Researcher: This site on a NIPSNAP protein from Actinomycetes mixes acidic and basic side chains with a few leucines, across helices, loops and a short stretch of strand. How does an antibody Fv cover the greasy parts while accommodating both kinds of charge?

The target is: MIYEEQTYTLQVGKVPVLMRAYEQRGLAVLHRHLGDLVGCWGVDLGGDIDEMVQVWRFADVEDRRQRRLSLAEDPDWVSFAGEYGHLITRRRMRLLSPASFSPLA

The starting design is: VH: QVQLQQSGPELEKPGASVKISCKASGYTRKWSAMNWVKQSHGKSLEWIGLIFEPPASTSYNQKFRGKATLTVDKSSSTAYMDLLSLTSEDSAVYFCARSSFSRRSFEYWGSGTPVTVSS VL: DIELTQSPAIMSASPGEKVTMTCSASSSSGFAHWYQQKSGTSPKRWIYDTSKLASGVPGRFSGSGSGNSYSLTISSVEAEDDATYYCQQHHGPDWTFGSGTKVEIK

Computed backbone of the complex, before any changes:
């Protein structure tokens, strides 16, 4: 299985705005298509504090591909992304494989 | 300990409507989905839909659009399913089931509500 | 629509036998989940994420598979294993259940 780490850099002071938007609208749509949220964090100290990190679990690369395509076609997601996407100034993504000793394996 | 308590058996006439309840207890997570599942006599399980709270967002199996309506009452931690325009094909046991927010499986199941539509 | 076909639909086994049932998906998926249902009761989560045993499930149960094919194996059946076993997958945006495998213990 694999883990997708999404790091969003936001406009200064906008992490709470995007977090509330996910809480109120985005998480329901994401759950419907992606299913396995590992966590969602803001950065409190160190580095760039205007960042939000999400980690999603997938069985493999094909599982991730199909679910991300399904999400992209959902009108509720298109509407959400259209309304709030401007808050994101940079996006970084990594696919992570768990080590055998990882609690998340 | 998480428990899902469902309302009791229903006997209805064709064309009527029924409202089934599912009350959650022992559950403190803020974000969750309540799923509903149909089991016709002698047949497999069919997913009807879910309601994600908050904001009470619904998603339906296309087969059940117009047949089922899902709602929640936040103050009583109770989810509801309305079945409309009942026919004999709606006679089944109906389960509520809770998916973990971070899991694709149904971890907790209600006791089931039998619905019988008499002719 | 995604279909999950389970085989066999019905099987009989004597105590101590090894049994295997399969779940075939019409399209590739990531995980399969399994539920045990005894007559007149609610389904119980039995195996999740293909191979992880739910709490309280005996170690004689195992799950495996990937892609389009998944299996549940009971290494040495016991009388209490008499039940119907359903596979299930989440294919966003839908949840789909298999047709079921009824295990009868003689």

Modeller: We can take it change by change, bearing in mind that every structure and outcome here is computed, not measured. Numbering runs sequentially along each chain. Binder residues carry VH or VL, and the rest are the target's.

At the start, VH W31, VH F52 and VH F101 cover the helix from E23 to H31, and CDR-H3 runs beside the G35 to L37 loop. VL F31 lies against M1, R57, F58 and A59, while VL D49 forms a salt bridge with R57.

Researcher: How would VH S102G change the interaction?

Modeller: It is predicted to make little difference. This CDR-H3 serine only grazes G35, D36 and L37, and glycine does the same while also brushing H31. The hydroxyl seems to contribute little. The starting sequence remains the working design.

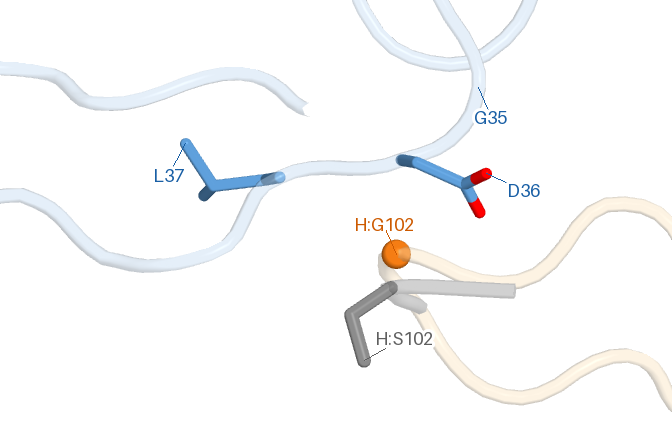
VH S102G beside target G35, D36 and L37, with the old side chain gray, the new one orange and target residues blue. Only one of the repeated predictions is pictured each time, with dashes for its possible hydrogen bonds; the discussion ignores those that don't recur across predictions.

Researcher: Up, down or flat: binding after VL H90A?

Modeller: Flat, in the prediction. The CDR-L3 histidine hydrogen-bonds to R67 and the R32 backbone, while alanine makes no lasting contact. VH R104 also loses its hold on D36, including the salt bridge. However, it settles against H31, VH S99 bonds to H31, and VH R103 makes a backbone bond with G35. Those gains may offset the losses. The histidine stays.

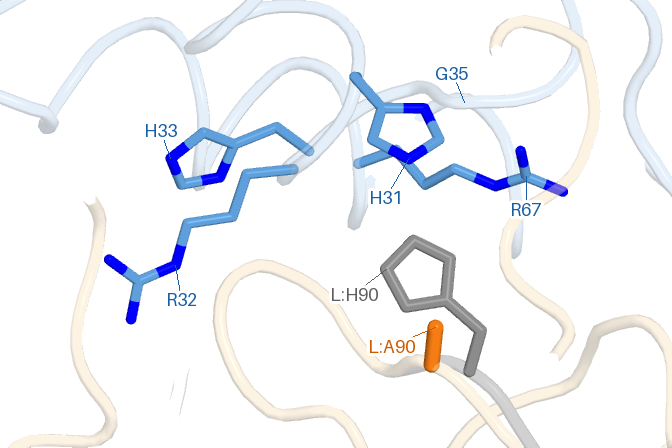
VL H90A with target H31, R32, H33, G35 and R67.

Researcher: Tell me plainly whether VH P54N helps or harms.

Modeller: Neither, really, as modelled. This CDR-H2 proline just skims E23, and asparagine finds no steady partner, so there is little to lose and nothing evident gained. We keep the proline.

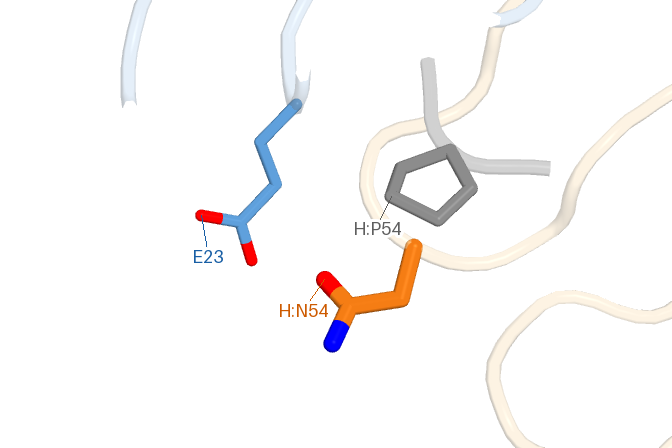
VH P54N near target E23.

Researcher: Good or bad for binding: VH W31D, VH P54H and VL P93D together?

Modeller: Very bad, by prediction, and the complex can no longer be placed reliably. Beforehand, VH W31 in CDR-H1 rests on E23, VH P54 skims it, and VL P93 in CDR-L3 sits against R32 and H33. Replacing a broad ring with an acid beside a glutamate could both remove packing and add repulsion, but the damage can't be assigned to one change. None is kept.

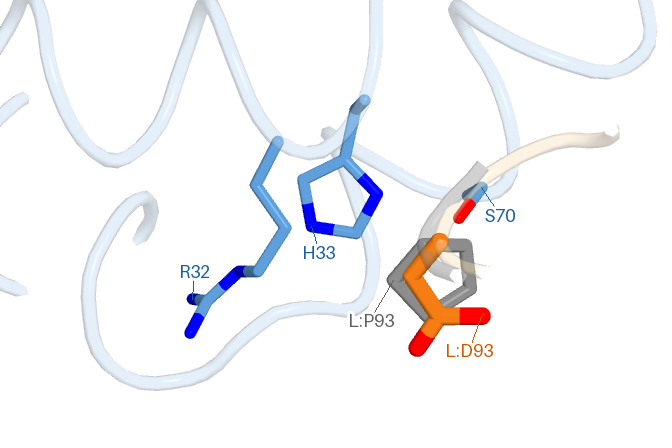
VL P93D with target R32, H33 and S70.

Researcher: Is VH P55N expected to keep, gain or lose binding?

Modeller: It is likely to gain. The CDR-H2 proline leans on Q24, whereas asparagine hydrogen-bonds to that residue's backbone. An amide offers donors that proline lacks, which may suit this part of the helix. Elsewhere, VH R104 trades packing against G35 and D36 for contact with H31 and a bond to the G35 backbone, and VH F52 slips off H31. This becomes the working design.

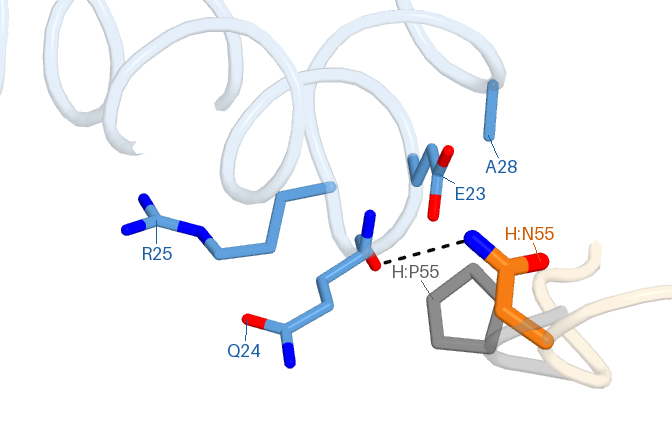
VH P55N with target E23, Q24, R25 and A28.

Researcher: How would VL K52W change the interaction?

Modeller: It is predicted to weaken it. The CDR-L2 lysine bonds to the backbone of A105, the target's last residue, though it sits near the like-charged R57. Tryptophan removes both the bond and the charge, and hardly reaches A105. A bulky ring may fit poorly at this edge, but the contacts don't establish the cause. Lysine stays.

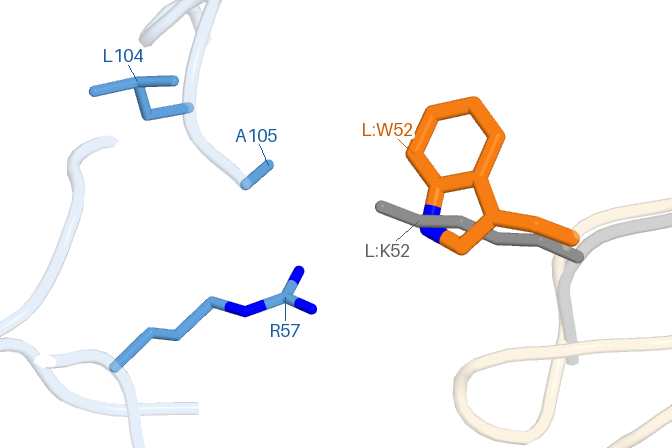
VL K52W with target R57, L104 and A105.

Researcher: Up, down or flat after VL G30F?

Modeller: Sharply down in the prediction, with no trustworthy arrangement of the complex. This CDR-L1 glycine lies lightly against A59 and D63. There may be no room for a ring, or the loop may need a backbone shape that glycine allows. We keep glycine.

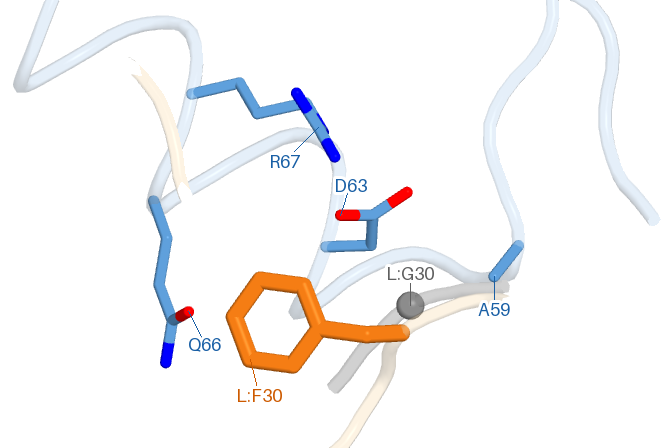
VL G30F with target A59, D63, Q66 and R67.

Researcher: Do VH R104K, VL D49N and VL H91F together help or harm?

Modeller: They harm predicted binding greatly, and the new contacts can't be defined. In the working design, VH R104 in CDR-H3 bonds to the backbone of H31, L34 and G35 and pairs with D36. VL D49 in CDR-L2 pairs with R57, despite lying near the acidic D36, and VL H91 in CDR-L3 brushes Q66 and R67. Neutralizing the aspartate rules out its salt bridge, which is one plausible cost, but no change is isolated. All are dropped.

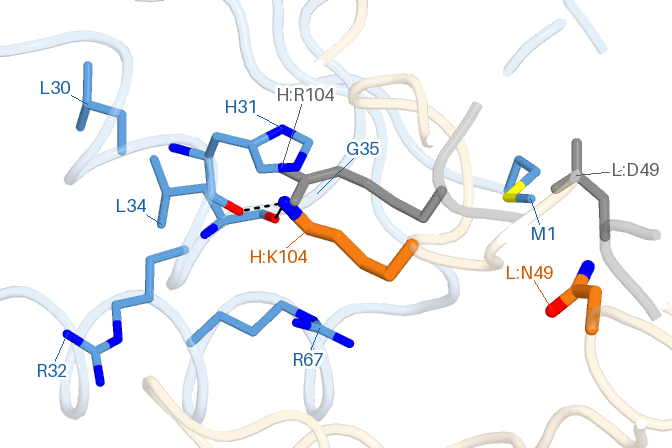
VH R104K and VL D49N with target M1, H31, L34, G35 and R67.

Researcher: Good or bad: VH F52E, VL S29L and VL G92L?

Modeller: Very bad, as computed. In CDR-H2, the glutamate still touches A28, as phenylalanine does, but puts a charge against a nonpolar residue. In CDR-L1, VL S29 hydrogen-bonds to D60, while leucine merely grazes D63. VL L92 contacts H33, R67 and S70, in place of glycine's backbone bond to S70.

VH F101 also loses its packing with L27 and H31, and VH N55 switches to the E23 backbone. New bonds from VH S59 to R32 and VH S102 to D36 apparently don't compensate. The working design stands.

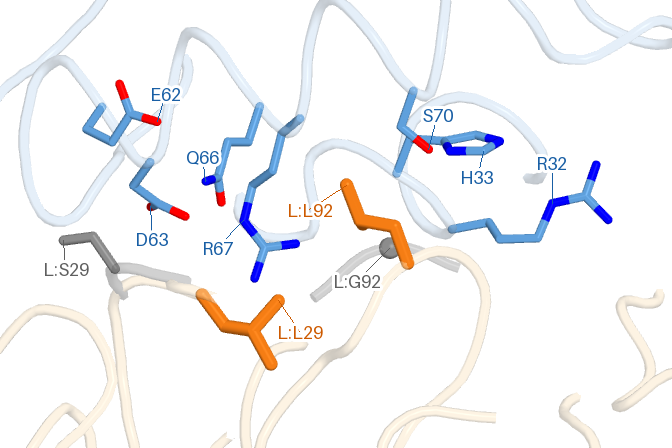
VL G92L and VL S29L with target H33, D63, R67 and S70.

Researcher: Should VL S28F, VL S29H and VL G30Y keep, gain or lose binding?

Modeller: They are likely to lose a great deal, and the binder's placement becomes uncertain. The small CDR-L1 originals lie along Q66, D60, A59 and D63, with VL S29 supplying the bond to D60. A row of rings could crowd that surface. This agrees with VL G30F, though it doesn't show what the other two changes do alone. We keep the small residues.

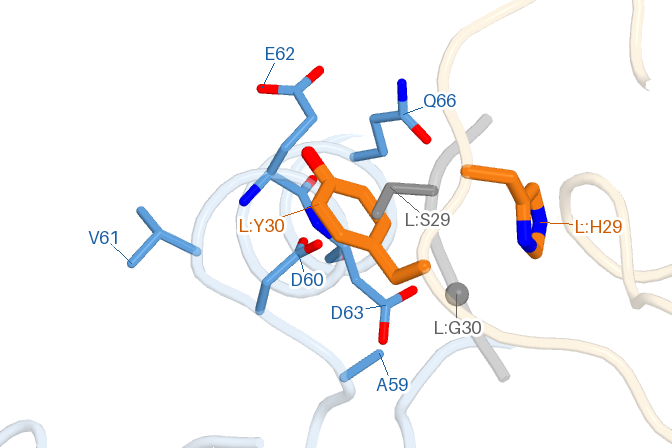
VL G30Y and VL S29H, laid onto the earlier design's pose, with target A59, D60, D63 and Q66.

Researcher: How would VH S102G change the interaction now that VH N55 is present?

Modeller: Again, it likely wouldn't. Serine and glycine both make only glancing contact with D36 and L37, so the hydroxyl still looks dispensable. The change is not adopted.

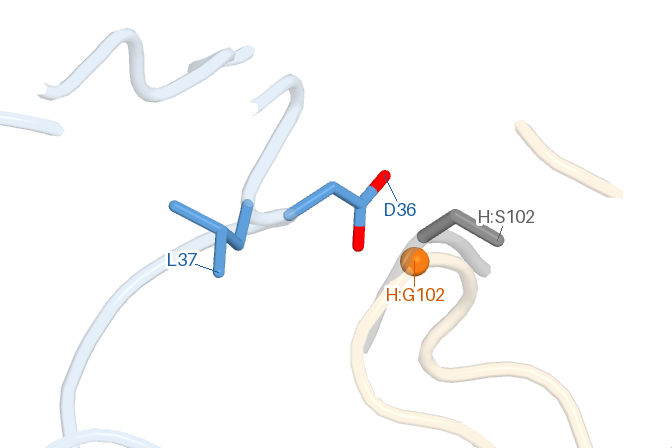
VH S102G beside target D36 and L37.

Researcher: Up, down or flat after VH F101L?

Modeller: Up, in the prediction. The CDR-H3 phenylalanine nestles against L27, H31, L37 and W56. Leucine gives up W56, keeps the others and adds a backbone-to-backbone hydrogen bond with L37. VH F52 also regains H31. The smaller hydrophobe may let the loop seat better while still covering the target's leucines. It joins VH N55 in the working design.

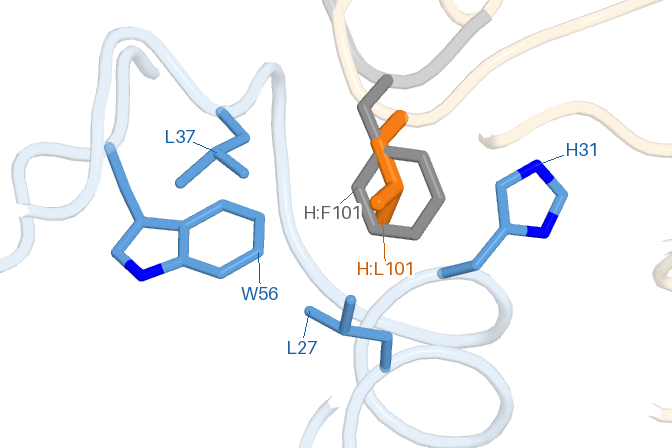
VH F101L with target L27, H31, L37 and W56.

Researcher: Tell me plainly whether VH A33I, VH S102K and VH R104T help or harm.

Modeller: Together, they are predicted to help. In CDR-H1, isoleucine presses against H31, which alanine scarcely reaches. VH K102 brushes D36 and L37 as serine does, and now R57 too. VH T104 gives up arginine's packing with H31 and its bonds to the L34 and G35 backbone, but rests on G35 and keeps the backbone bond to D36. It also removes a positive charge near R67.

Elsewhere, VL K52 regains its bond to A105, VH N55 loses its bond to Q24, and framework VH R65 comes near the like-charged R32. Better coverage of H31 and less repulsion at R67 could explain the gain, but no single change can take the credit. All three enter the working design.

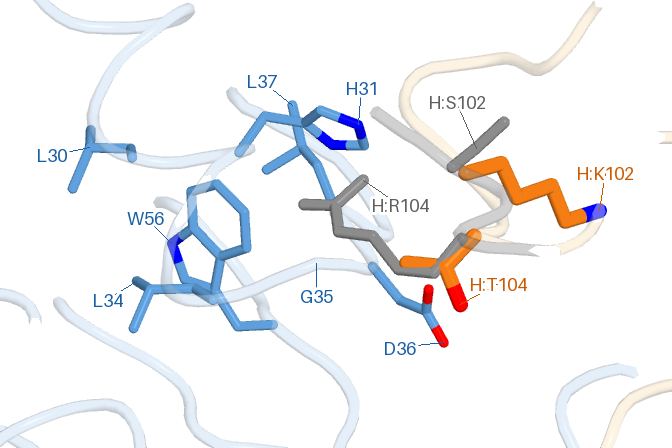
VH R104T and VH S102K with target H31, L34, G35, D36 and L37.

Researcher: Good or bad: VH S100A, VL S28T and VL S29T?

Modeller: Neither, as modelled. VH A100 in CDR-H3 grazes H31 and VL T28 grazes Q66, just as the serines do. VL T29 keeps a hydroxyl and the bond to D60. These modest swaps seem tolerated, but aren't carried forward.

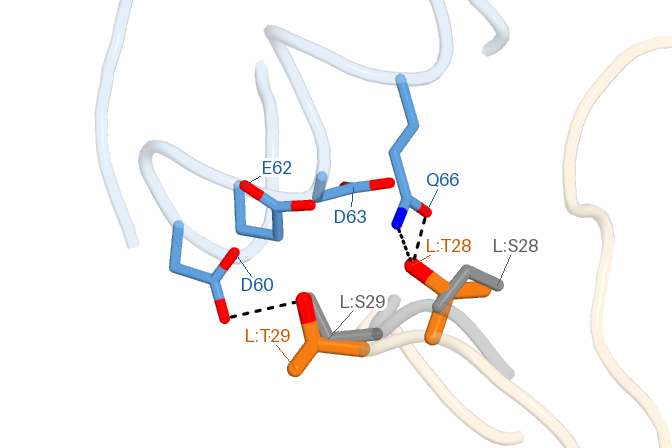
VL S29T and VL S28T with target D60, E62, D63 and Q66.

Researcher: Is VL K52M expected to keep, gain or lose binding?

Modeller: It is likely to keep it. Methionine makes no stable contact, so the bond to A105 goes, along with the like charge near R57. Those effects may cancel, or both may be small. Lysine remains.

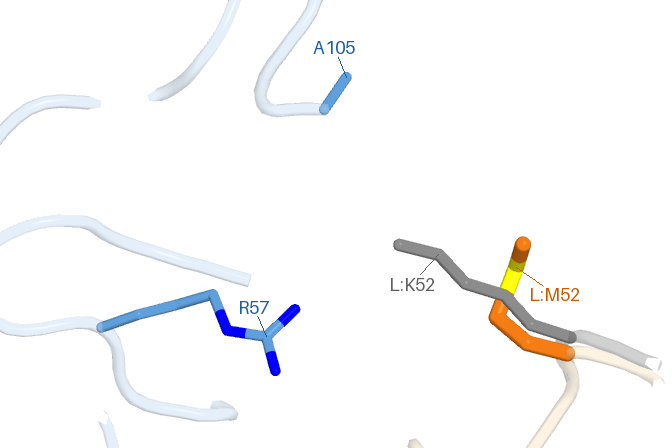
VL K52M with target R57 and A105.

Researcher: How would VL K52N change the interaction?

Modeller: It likely wouldn't. Asparagine also loses the A105 bond and the charge without finding a partner, and is not adopted. Since both it and methionine are tolerated, tryptophan's predicted penalty more plausibly reflects bulk than the missing bond, although that comes from an earlier working design.

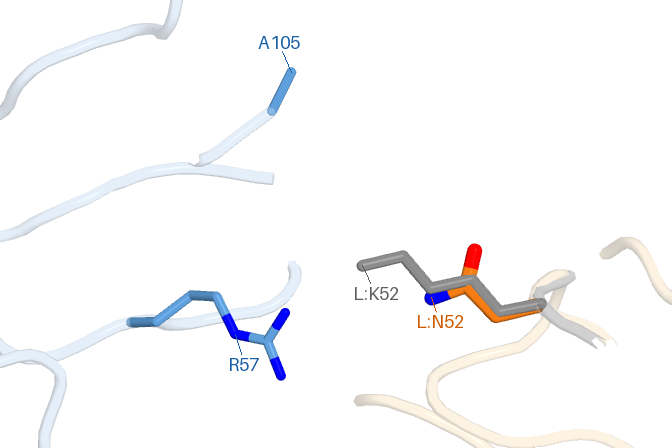
VL K52N with target R57 and A105.

Researcher: Which design is best overall?

Modeller: The one with VH A33I, P55N, F101L, S102K and R104T, and an unchanged VL. Its modelled interface is confident, and its predicted binding is far better than at the start.

Its sequence is: VH: QVQLQQSGPELEKPGASVKISCKASGYTRKWSIMNWVKQSHGKSLEWIGLIFEPNASTSYNQKFRGKATLTVDKSSSTAYMDLLSLTSEDSAVYFCARSSLKRTSFEYWGSGTPVTVSS VL: DIELTQSPAIMSASPGEKVTMTCSASSSSGFAHWYQQKSGTSPKRWIYDTSKLASGVPGRFSGSGSGNSYSLTISSVEAEDDATYYCQQHHGPDWTFGSGTKVEIK

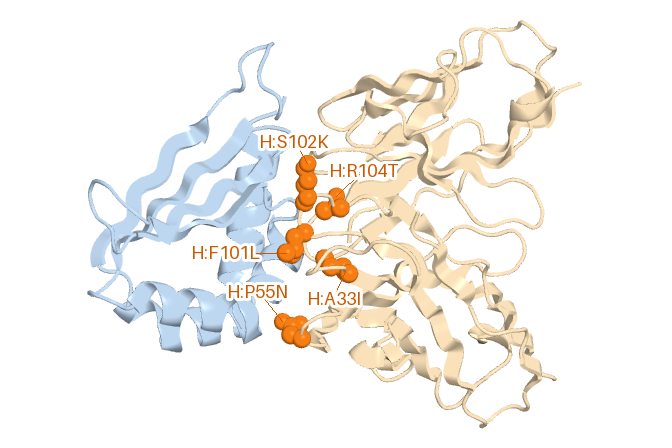
The final complex, with the target pale blue, the binder pale orange and side chains that differ from the start as orange spheres.

Researcher: So what does this target want from a binder?

Modeller: The predictions favor nonpolar coverage of the E23 to H31 helix by VH W31, VH I33, VH F52 and VH L101, with leucine preferred to phenylalanine where L27, H31 and L37 meet. They favor asparagine over proline at VH 55, where it bonds to the helix backbone, finally at E23. Along the G35 to L37 loop, VH L101 and VH T104 make hydrogen bonds through their backbones, so D36 doesn't appear to need a salt bridge.

On the VL side, the favored design keeps an aromatic at VL 31 against M1 and R57 to A59, an acid at VL 49 for R57, a small hydroxyl residue at VL 29 for D60, and VL P93 against R32 and H33. These rest on contacts or grouped changes, so they are less certain. VH 54, VH 102 and VL 90 tolerate the replacements tried.

The clearest things to avoid are an aromatic ring at VL 30 and tryptophan at VL 52. More tentatively, the predictions disfavor acids in place of the VH aromatics that cover the helix.